# Mutating a nanobody against a Moraxella UPF0033 protein

The target was a UPF0033 domain-containing protein from Moraxella.

Target sequence: MFDTLTAEDKSTLNAHLTSKLEALNLPLNIVEVFYDARNLPCPMPLLKAKVTLRHVTDNQALYLIATDQNSQKDLVTYCNKNALIAHTWHSHDLTNETPIYHFIIIKPAN

Starting nanobody, numbered sequentially along the chain: EVQLVESGGGLVQAGGSLRLFCAASGFTFDDNDTSWLRQAPGKRREWVALINDRDNPTYADSVKDRFTISRDNAKNTVSLQMNSLKPEDTAIYFCARIRMKRLGDFYRVRFYWGQGTQVTVSS

Folding the sequences together gives this model.
């Protein structure tokens, strides 16, 4: 089992996620799955979101991060068309020069 | 089952100090981040501090240089030393554990938190 996240990466992501869930007034346990789609080109972040949402229970969420600018538009469009609730933001707090696009995607009950 | 229990809260005058403790029990020990959160009356819960699995702390700007988070691995506890307390530090303080476990090409995320401990700072 490979773990590609460093301890510093995990703590940075956890701080961002916690702060954002609090700001959105969402339950801290709403996120069940995290997918790291950084450095994947369009359309891979969208395809991976679709696949990983299968592992999310109804009314819970996927947390996904990506670096591809077009993937933000693709994911928002997909969520709107499929009645998924998406919260998105970007950050520059990491040491890399490319913005990181963050997504909390809530799977509705059906 | 993971359980988190906070203790050490109480009433203290402004400028005073308190030390909060978070004890964890449950399943097999995993290297995880531990955070302190707080919720003041009528306000949203906010993040206060985090200590990662390498004992590197991170603090919210509002508590930096006044609060110190630390971990005792032998007792499986995390503590928050709070100095120079102000009335705006009055809140219920929660200990939280975030576990990210890799399963293939994604991570399962579990978030646990305790019941909280009340800290009241009088002027």
């Amino acid at each position: 089992m490979f773990d590609t996240l460093t301890a510093e990466d995990k703590s940075t992501l956890n701080a961002h996620l916690t702060s954002k869930l609090e700001a959105l007034n969402l339950p801290l346990n709403i996120v069940e799955v995290f997918y790291d789609a950084r450095n994947l080109p369009c359309p891979m972040p969208l395809l991976k979101a679709k696949v990983t949402l299968r592992h999310v229970t109804d009314n819970q969420a996927l947390y996904l991060i990506a670096t591809d600018q077009n993937s933000q538009k693709d994911l928002v469009t997909y969520c709107n068309k499929n009645a998924l609730i998406a919260h998105t933001w970007h950050s520059h707090d990491l040491t890399n020069e490319t913005p990181i696009y963050h997504f909390i995607i809530i799977k509705p009950a059906n | 089952e993971v359980q988190l229990v906070e203790s050490g809260g109480g009433l203290v005058q402004a400028g005073g100090s308190l030390r909060l403790f978070c004890a964890a029990s449950g399943f097999t020990f995993d290297d995880n981040d531990t955070s302190w959160l707080r919720q003041a009356p009528g306000k949203r819960r906010e993040w206060v501090a985090l200590i990662n699995d390498r004992d590197n702390p991170t603090y919210a700007d509002s508590v930096k240089d006044r609060f110190t988070i630390s971990r005792d691995n032998a007792k499986n506890t995390v503590s928050l030393q709070m100095n120079s307390l102000k009335p705006e530090d009055t809140a219920i303080y929660f200990c939280a554990r975030i576990r990210m476990k890799r399963l293939g090409d994604f991570y399962r995320v579990r978030f646990y938190w305790g019941q909280g401990t009340q800290v009241t700072v009088s002027s």

All structures and binding outcomes here were predicted, and none was tested by experiment.

## Round 1: N52→S and F106→N

In the computational screen, N52→S with F106→N was predicted to weaken binding. In CDR3, F106 had rested against target V33, T52 and H55, and the smaller, polar asparagine lost H55. In CDR2, serine only grazed target S11, where N52 had packed. Either loss could have mattered, and the starting nanobody remained the template.

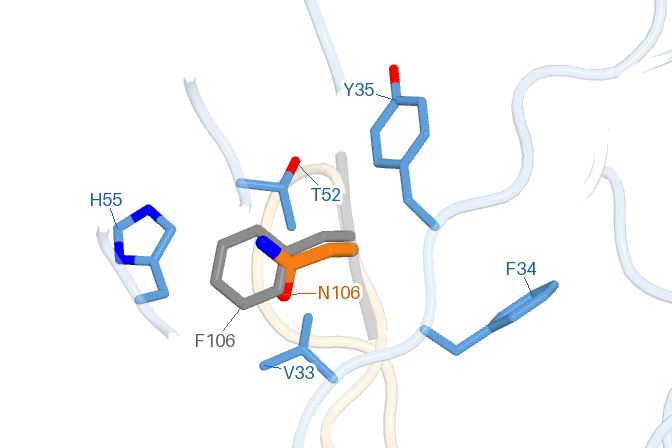
F106→N beside target V33, T52 and H55, with the old side chain gray, the new one orange and target residues blue. Only one of the repeated predictions is pictured each time, with dashes for its possible hydrogen bonds; some don't hold up in repeat predictions, and the text doesn't count them.

## Round 2: Y107→W

Following Y107→W, the nanobody was expected to bind less tightly. Tryptophan kept this CDR3 position's main-chain hydrogen bond with target F34 and its packing against L5 and F34, but lost the hydrogen bond to target D3. Nearby, binder V109 stopped packing against target E32 and V33, so the larger ring may have disturbed the loop's fit. The tyrosine stayed.

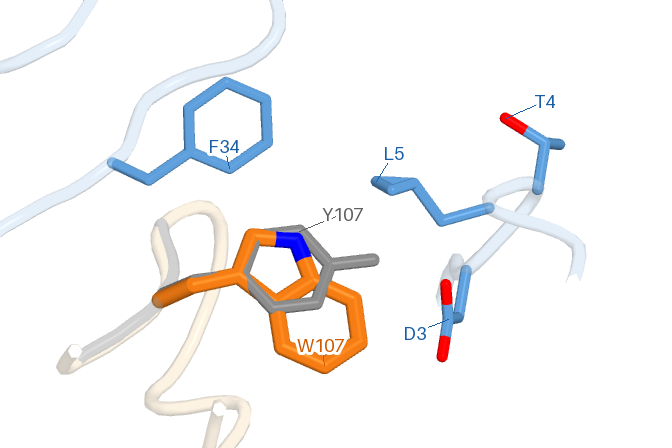
Y107→W among target D3, T4, L5 and F34.

## Round 3: N32→Y and R54→Y

With N32→Y and R54→Y present, the nanobody's hold was predicted to tighten. Y54 in CDR2 lay against target A7, as the arginine had, and position 32 in CDR1 made no lasting contact before or after. Binder M100 gained a backbone hydrogen bond to target K10, but contacts at the mutated sites did not explain the improvement. Both tyrosines entered the template.

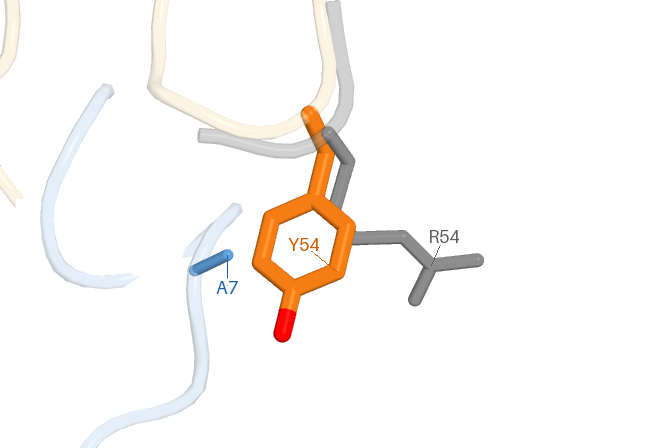
R54→Y next to target A7.

## Round 4: I98→N, G104→T and Y107→F

The variant carrying I98→N, G104→T and Y107→F, all in CDR3, was modelled as binding less tightly than the template. Asparagine gave up most of the isoleucine's contact with target N14. Phenylalanine, lacking a hydroxyl, lost the hydrogen bond that Y107 made to the backbone of target L5 in this template. Position 104 stayed clear of the target, and binder M100 lost its bond to target K10. The cost could not be assigned to one mutation, and none was kept.

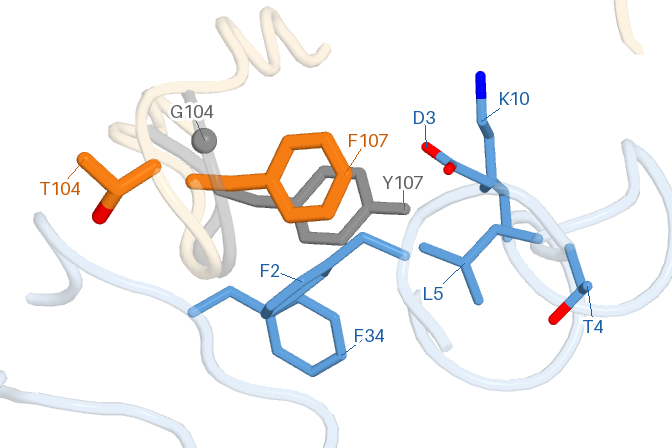
Y107→F and G104→T with target F2, D3, L5, K10 and F34.

## Round 5: L50→T, N52→I and V109→L

After L50→T, N52→I and V109→L, computed affinity fell below the template's. In CDR2, L50 had covered target S11, N14 and A15, while N52 hydrogen-bonded to S11. Their replacements reached only A15. In CDR3, L109 preserved the valine's contacts along target V31 to F34. That suggested a poorer fit of CDR2 against the target helix, although framework contacts also rearranged. The template was unchanged.

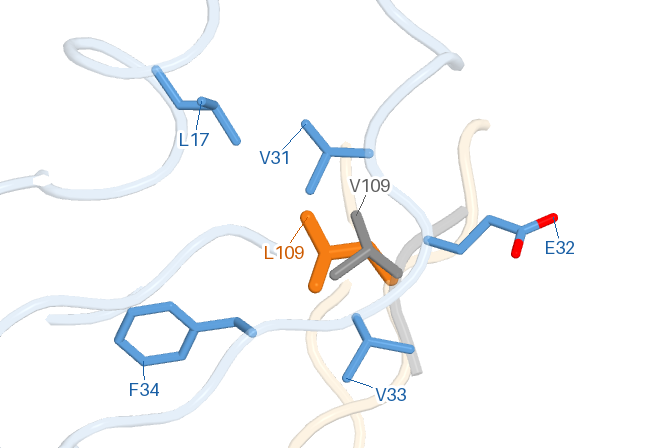
V109→L alongside target L17 and V31 to F34.

## Round 6: D33→N and Y107→A

The screen predicted much weaker binding for D33→N with Y107→A. In CDR1, the neutral amide lost the aspartate's hydrogen bond to target N14. Alanine retained the main-chain bond with target F34 and touched F2 and F34, but no longer reached L5. Binder M100 also lost its bond to target K10. Weakening both loops at once plausibly accounted for the large drop, and the pair was discarded.

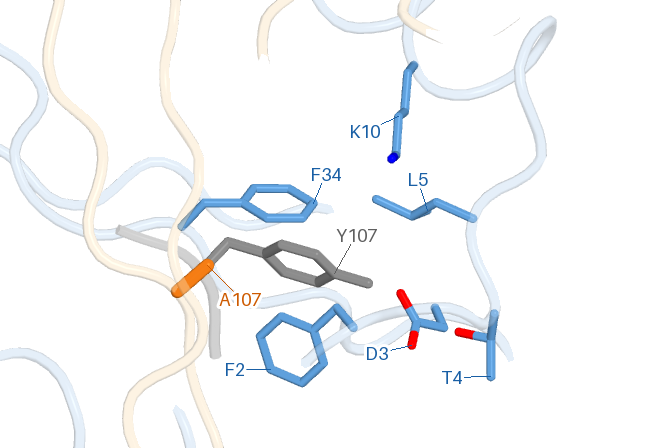
Y107→A with target F2, L5, K10 and F34.

## Round 7: I98→R

Following I98→R, the nanobody was predicted to bind more tightly. Isoleucine had touched only target N14. Arginine lay along target N14 and L17 and hydrogen-bonded to T18 and the backbones of N14 and L28. Its aliphatic stem and hydrogen-donating tip seemed well matched to a site offering both nonpolar surface and oxygen acceptors, even without a salt bridge. R98 joined the template.

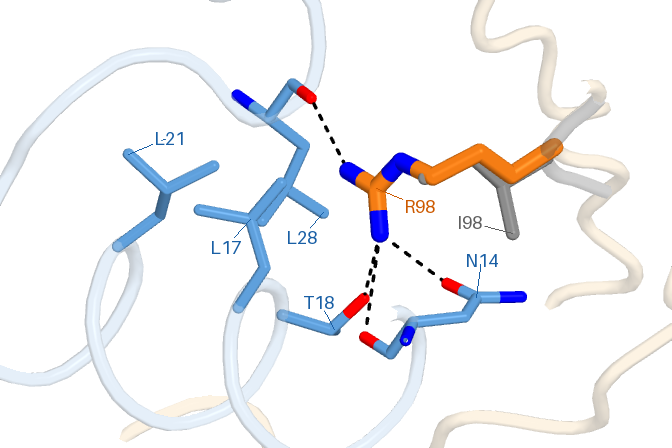
I98→R among target N14, L17, T18 and L28.

## Round 8: S35→T

The S35→T variant bound less tightly than the template in the prediction. Neither residue at this CDR1 position engaged the target consistently, so the contacts offered no explanation. The extra methyl might have crowded the nanobody's own structure. Serine was retained.

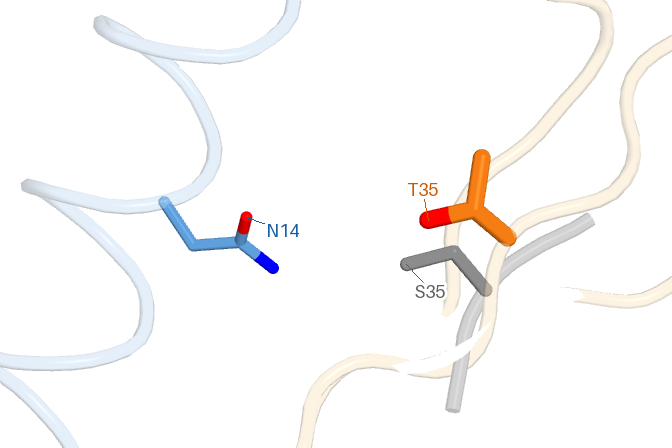
S35→T shown with target N14.

## Round 9: G104→F

With G104→F in place, the nanobody's grip was expected to loosen. Like the glycine, the ring found no stable partner on the target. Elsewhere, binder D33 lost a hydrogen bond to the backbone of target S11, binder R102 lost one to target T4, and binder W113 moved from target N29 to L28. Glycine may have allowed a CDR3 conformation that larger residues strained, and it stayed in the template.

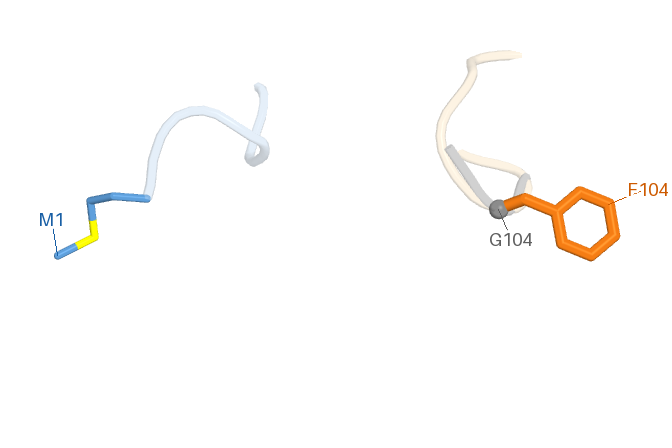
G104→F shown with target M1.

## Round 10: R98→T

After R98→T, the nanobody showed a loss of predicted affinity. Threonine still touched and hydrogen-bonded to target N14, but fell short of L17, T18 and L28, and binder D33 came away from target S11. As with isoleucine, a short side chain apparently could not span this site. Arginine was kept.

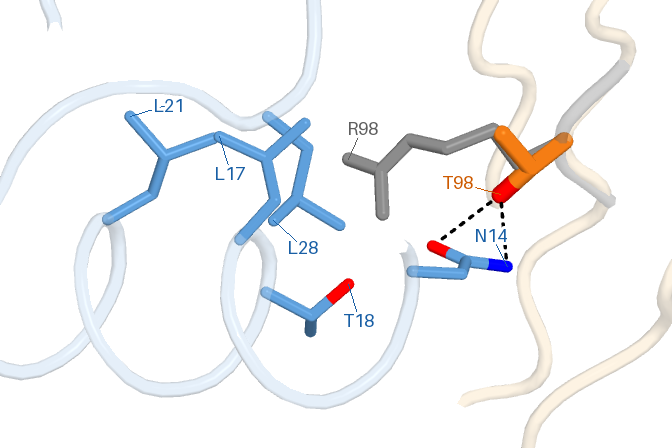
R98→T among target N14, L17, T18 and L28.

## Round 11: F111→L

In the screen, F111→L was predicted to weaken binding sharply. Leucine still met target L28 and N29, so the local contacts did not explain the drop. The losses lay elsewhere: binder D33 gave up its hydrogen bond to target N14, and framework R45 and W113 their packing against target E22 and N29, respectively. Perhaps this CDR3 ring braced the wider interface. F111 remained.

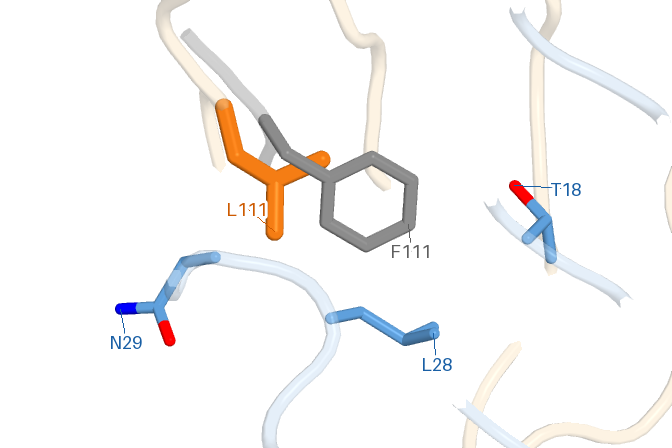
F111→L beside target T18, L28 and N29.

## Round 12: N52→E, R98→G and V109→A

Following N52→E, R98→G and V109→A, binding was expected to be far weaker. Glycine erased the arginine's whole network, and alanine kept the main-chain bond with target E32 but shed the packing along V31 to F34. The nanobody shifted on the target, with binder E52 and D33 forming salt bridges to target K10. These apparently could not make up for the stripped CDR3 side chains, and the template stood.

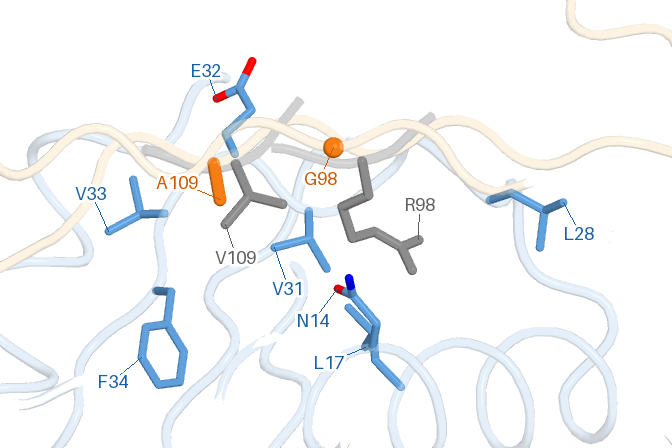
V109→A and R98→G with target N14, L17, L28 and V31 to F34.

## Round 13: T58→L, M100→W and F106→Y

With T58→L, M100→W and F106→Y together, the modelled hold tightened. M100 had contacted target K10 and F34. Tryptophan lost the backbone bond to K10 but extended the packing to L13, N14 and Y63, bridging helix and strands. Y106 kept the phenylalanine's partners, and L58 in CDR2 merely brushed target S11, T12 and A15, which threonine had not engaged. The broad indole looked the likeliest contributor, though it was never tested alone. All three entered the template.

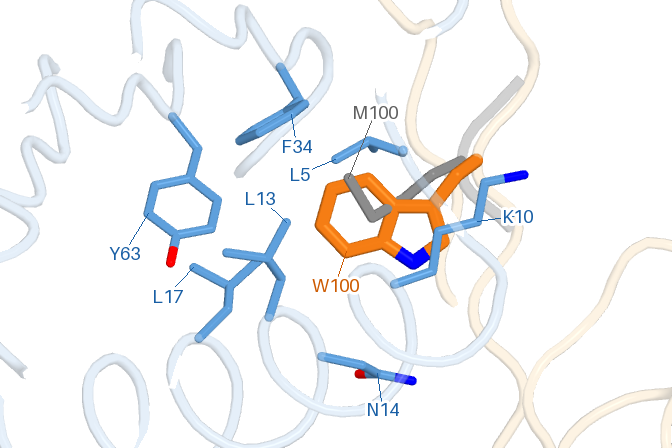
M100→W among target K10, L13, N14, F34 and Y63.

## Round 14: D105→M and Y107→K

The D105→M, Y107→K variant was predicted to bind about as tightly as the template. In CDR3, methionine gave up the salt bridge with target K48 and the contact with F2, lying instead against Y35, K48 and V51. Lysine lost target L5 but paired with D3 and kept its packing and main-chain bond with F34. Gains and losses may have cancelled, and neither mutation was adopted.

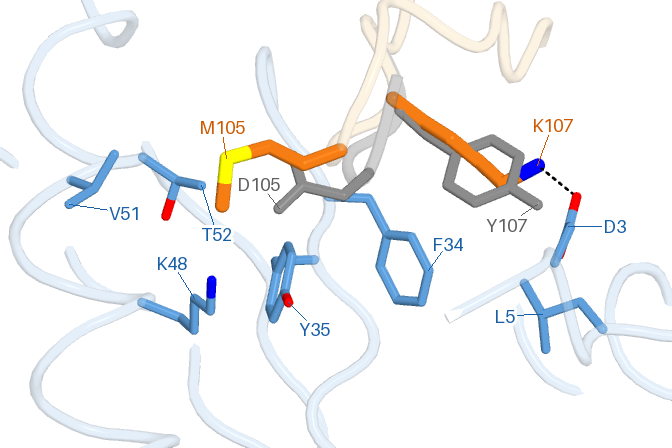
Y107→K and D105→M with target D3, L5, F34, Y35, K48 and V51.

## Round 15: D31→N, L58→I and R110→I

After D31→N, L58→I and R110→I, computed affinity dropped steeply. Neutralizing D31 in CDR1 removed its salt bridge with target K10. I58 only skimmed target S11, and I110 in CDR3 lost the arginine's glancing contact with target E32. Framework contacts shifted too. The salt bridge was the clearest loss, but its share could not be separated, and all three were dropped.

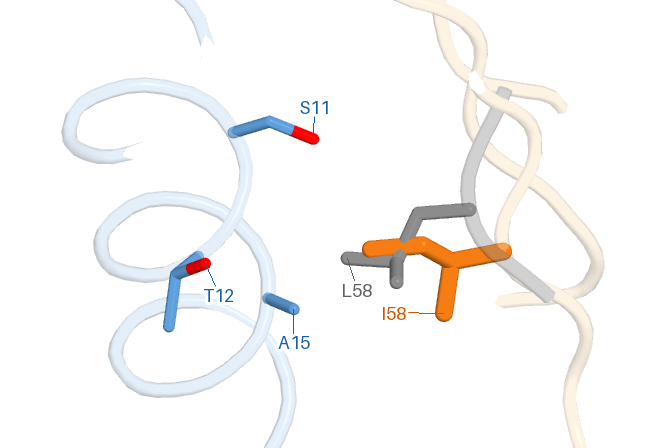
L58→I near target S11, T12 and A15.

## Round 16: W100→F and Y107→M

In the screen, W100→F with Y107→M was predicted to leave binding essentially unchanged. Phenylalanine held target K10, N14 and F34 while losing L13 and Y63. Methionine reproduced the tyrosine's packing against target L5 and F34, with the main-chain bond intact. A smaller ring and a flexible nonpolar chain thus seemed adequate together, but the template stayed as it was.

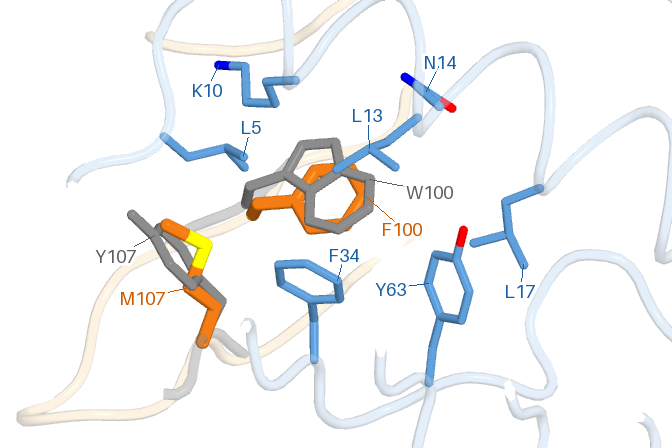
Y107→M and W100→F with target L5, K10, L13, N14, F34 and Y63.

## The design carrying N32→Y, R54→Y, T58→L, I98→R, M100→W and F106→Y

The best design was the template from round 13, predicted to bind far better than the starting nanobody and with a confidently modelled interface.

Its sequence: EVQLVESGGGLVQAGGSLRLFCAASGFTFDDYDTSWLRQAPGKRREWVALINDYDNPLYADSVKDRFTISRDNAKNTVSLQMNSLKPEDTAIYFCARRRWKRLGDYYRVRFYWGQGTQVTVSS

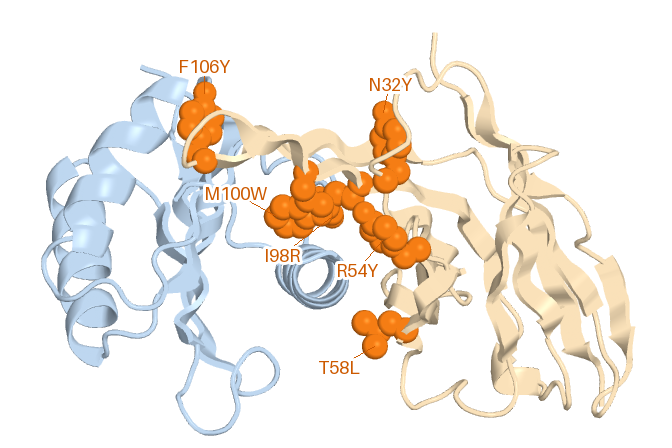
The final complex, with the target pale blue, the binder pale orange and side chains that differ from the start as orange spheres.

## What the predictions favored

CDR3 carried most of the interface. The clearest preference was for arginine at binder position 98, long enough to link target N14 and T18 to the backbone of L28. The best designs also had an aromatic at 100, between target K10 and F34, and another at 106, against target V33, T52 and H55, although neither position was varied alone.

Binder residues 107 and 109 paired through their main chains with target F34 and E32, with valine at 109 covering that strand. Tyrosine suited 107, and lysine or methionine was tolerated alongside a second mutation, whereas tryptophan was disfavored. In CDR1, the predictions leaned toward keeping acidic D31 and D33 opposite target K10 and N14, on evidence from combined mutations.

The models argued against shortening binder R98, replacing F111 with leucine, or enlarging S35 or G104, even though those last two made no consistent target contact. Alanine at 107 or 109 appeared only in combinations predicted to bind much more weakly, suggesting that the main-chain pairing worked best with side-chain packing around it.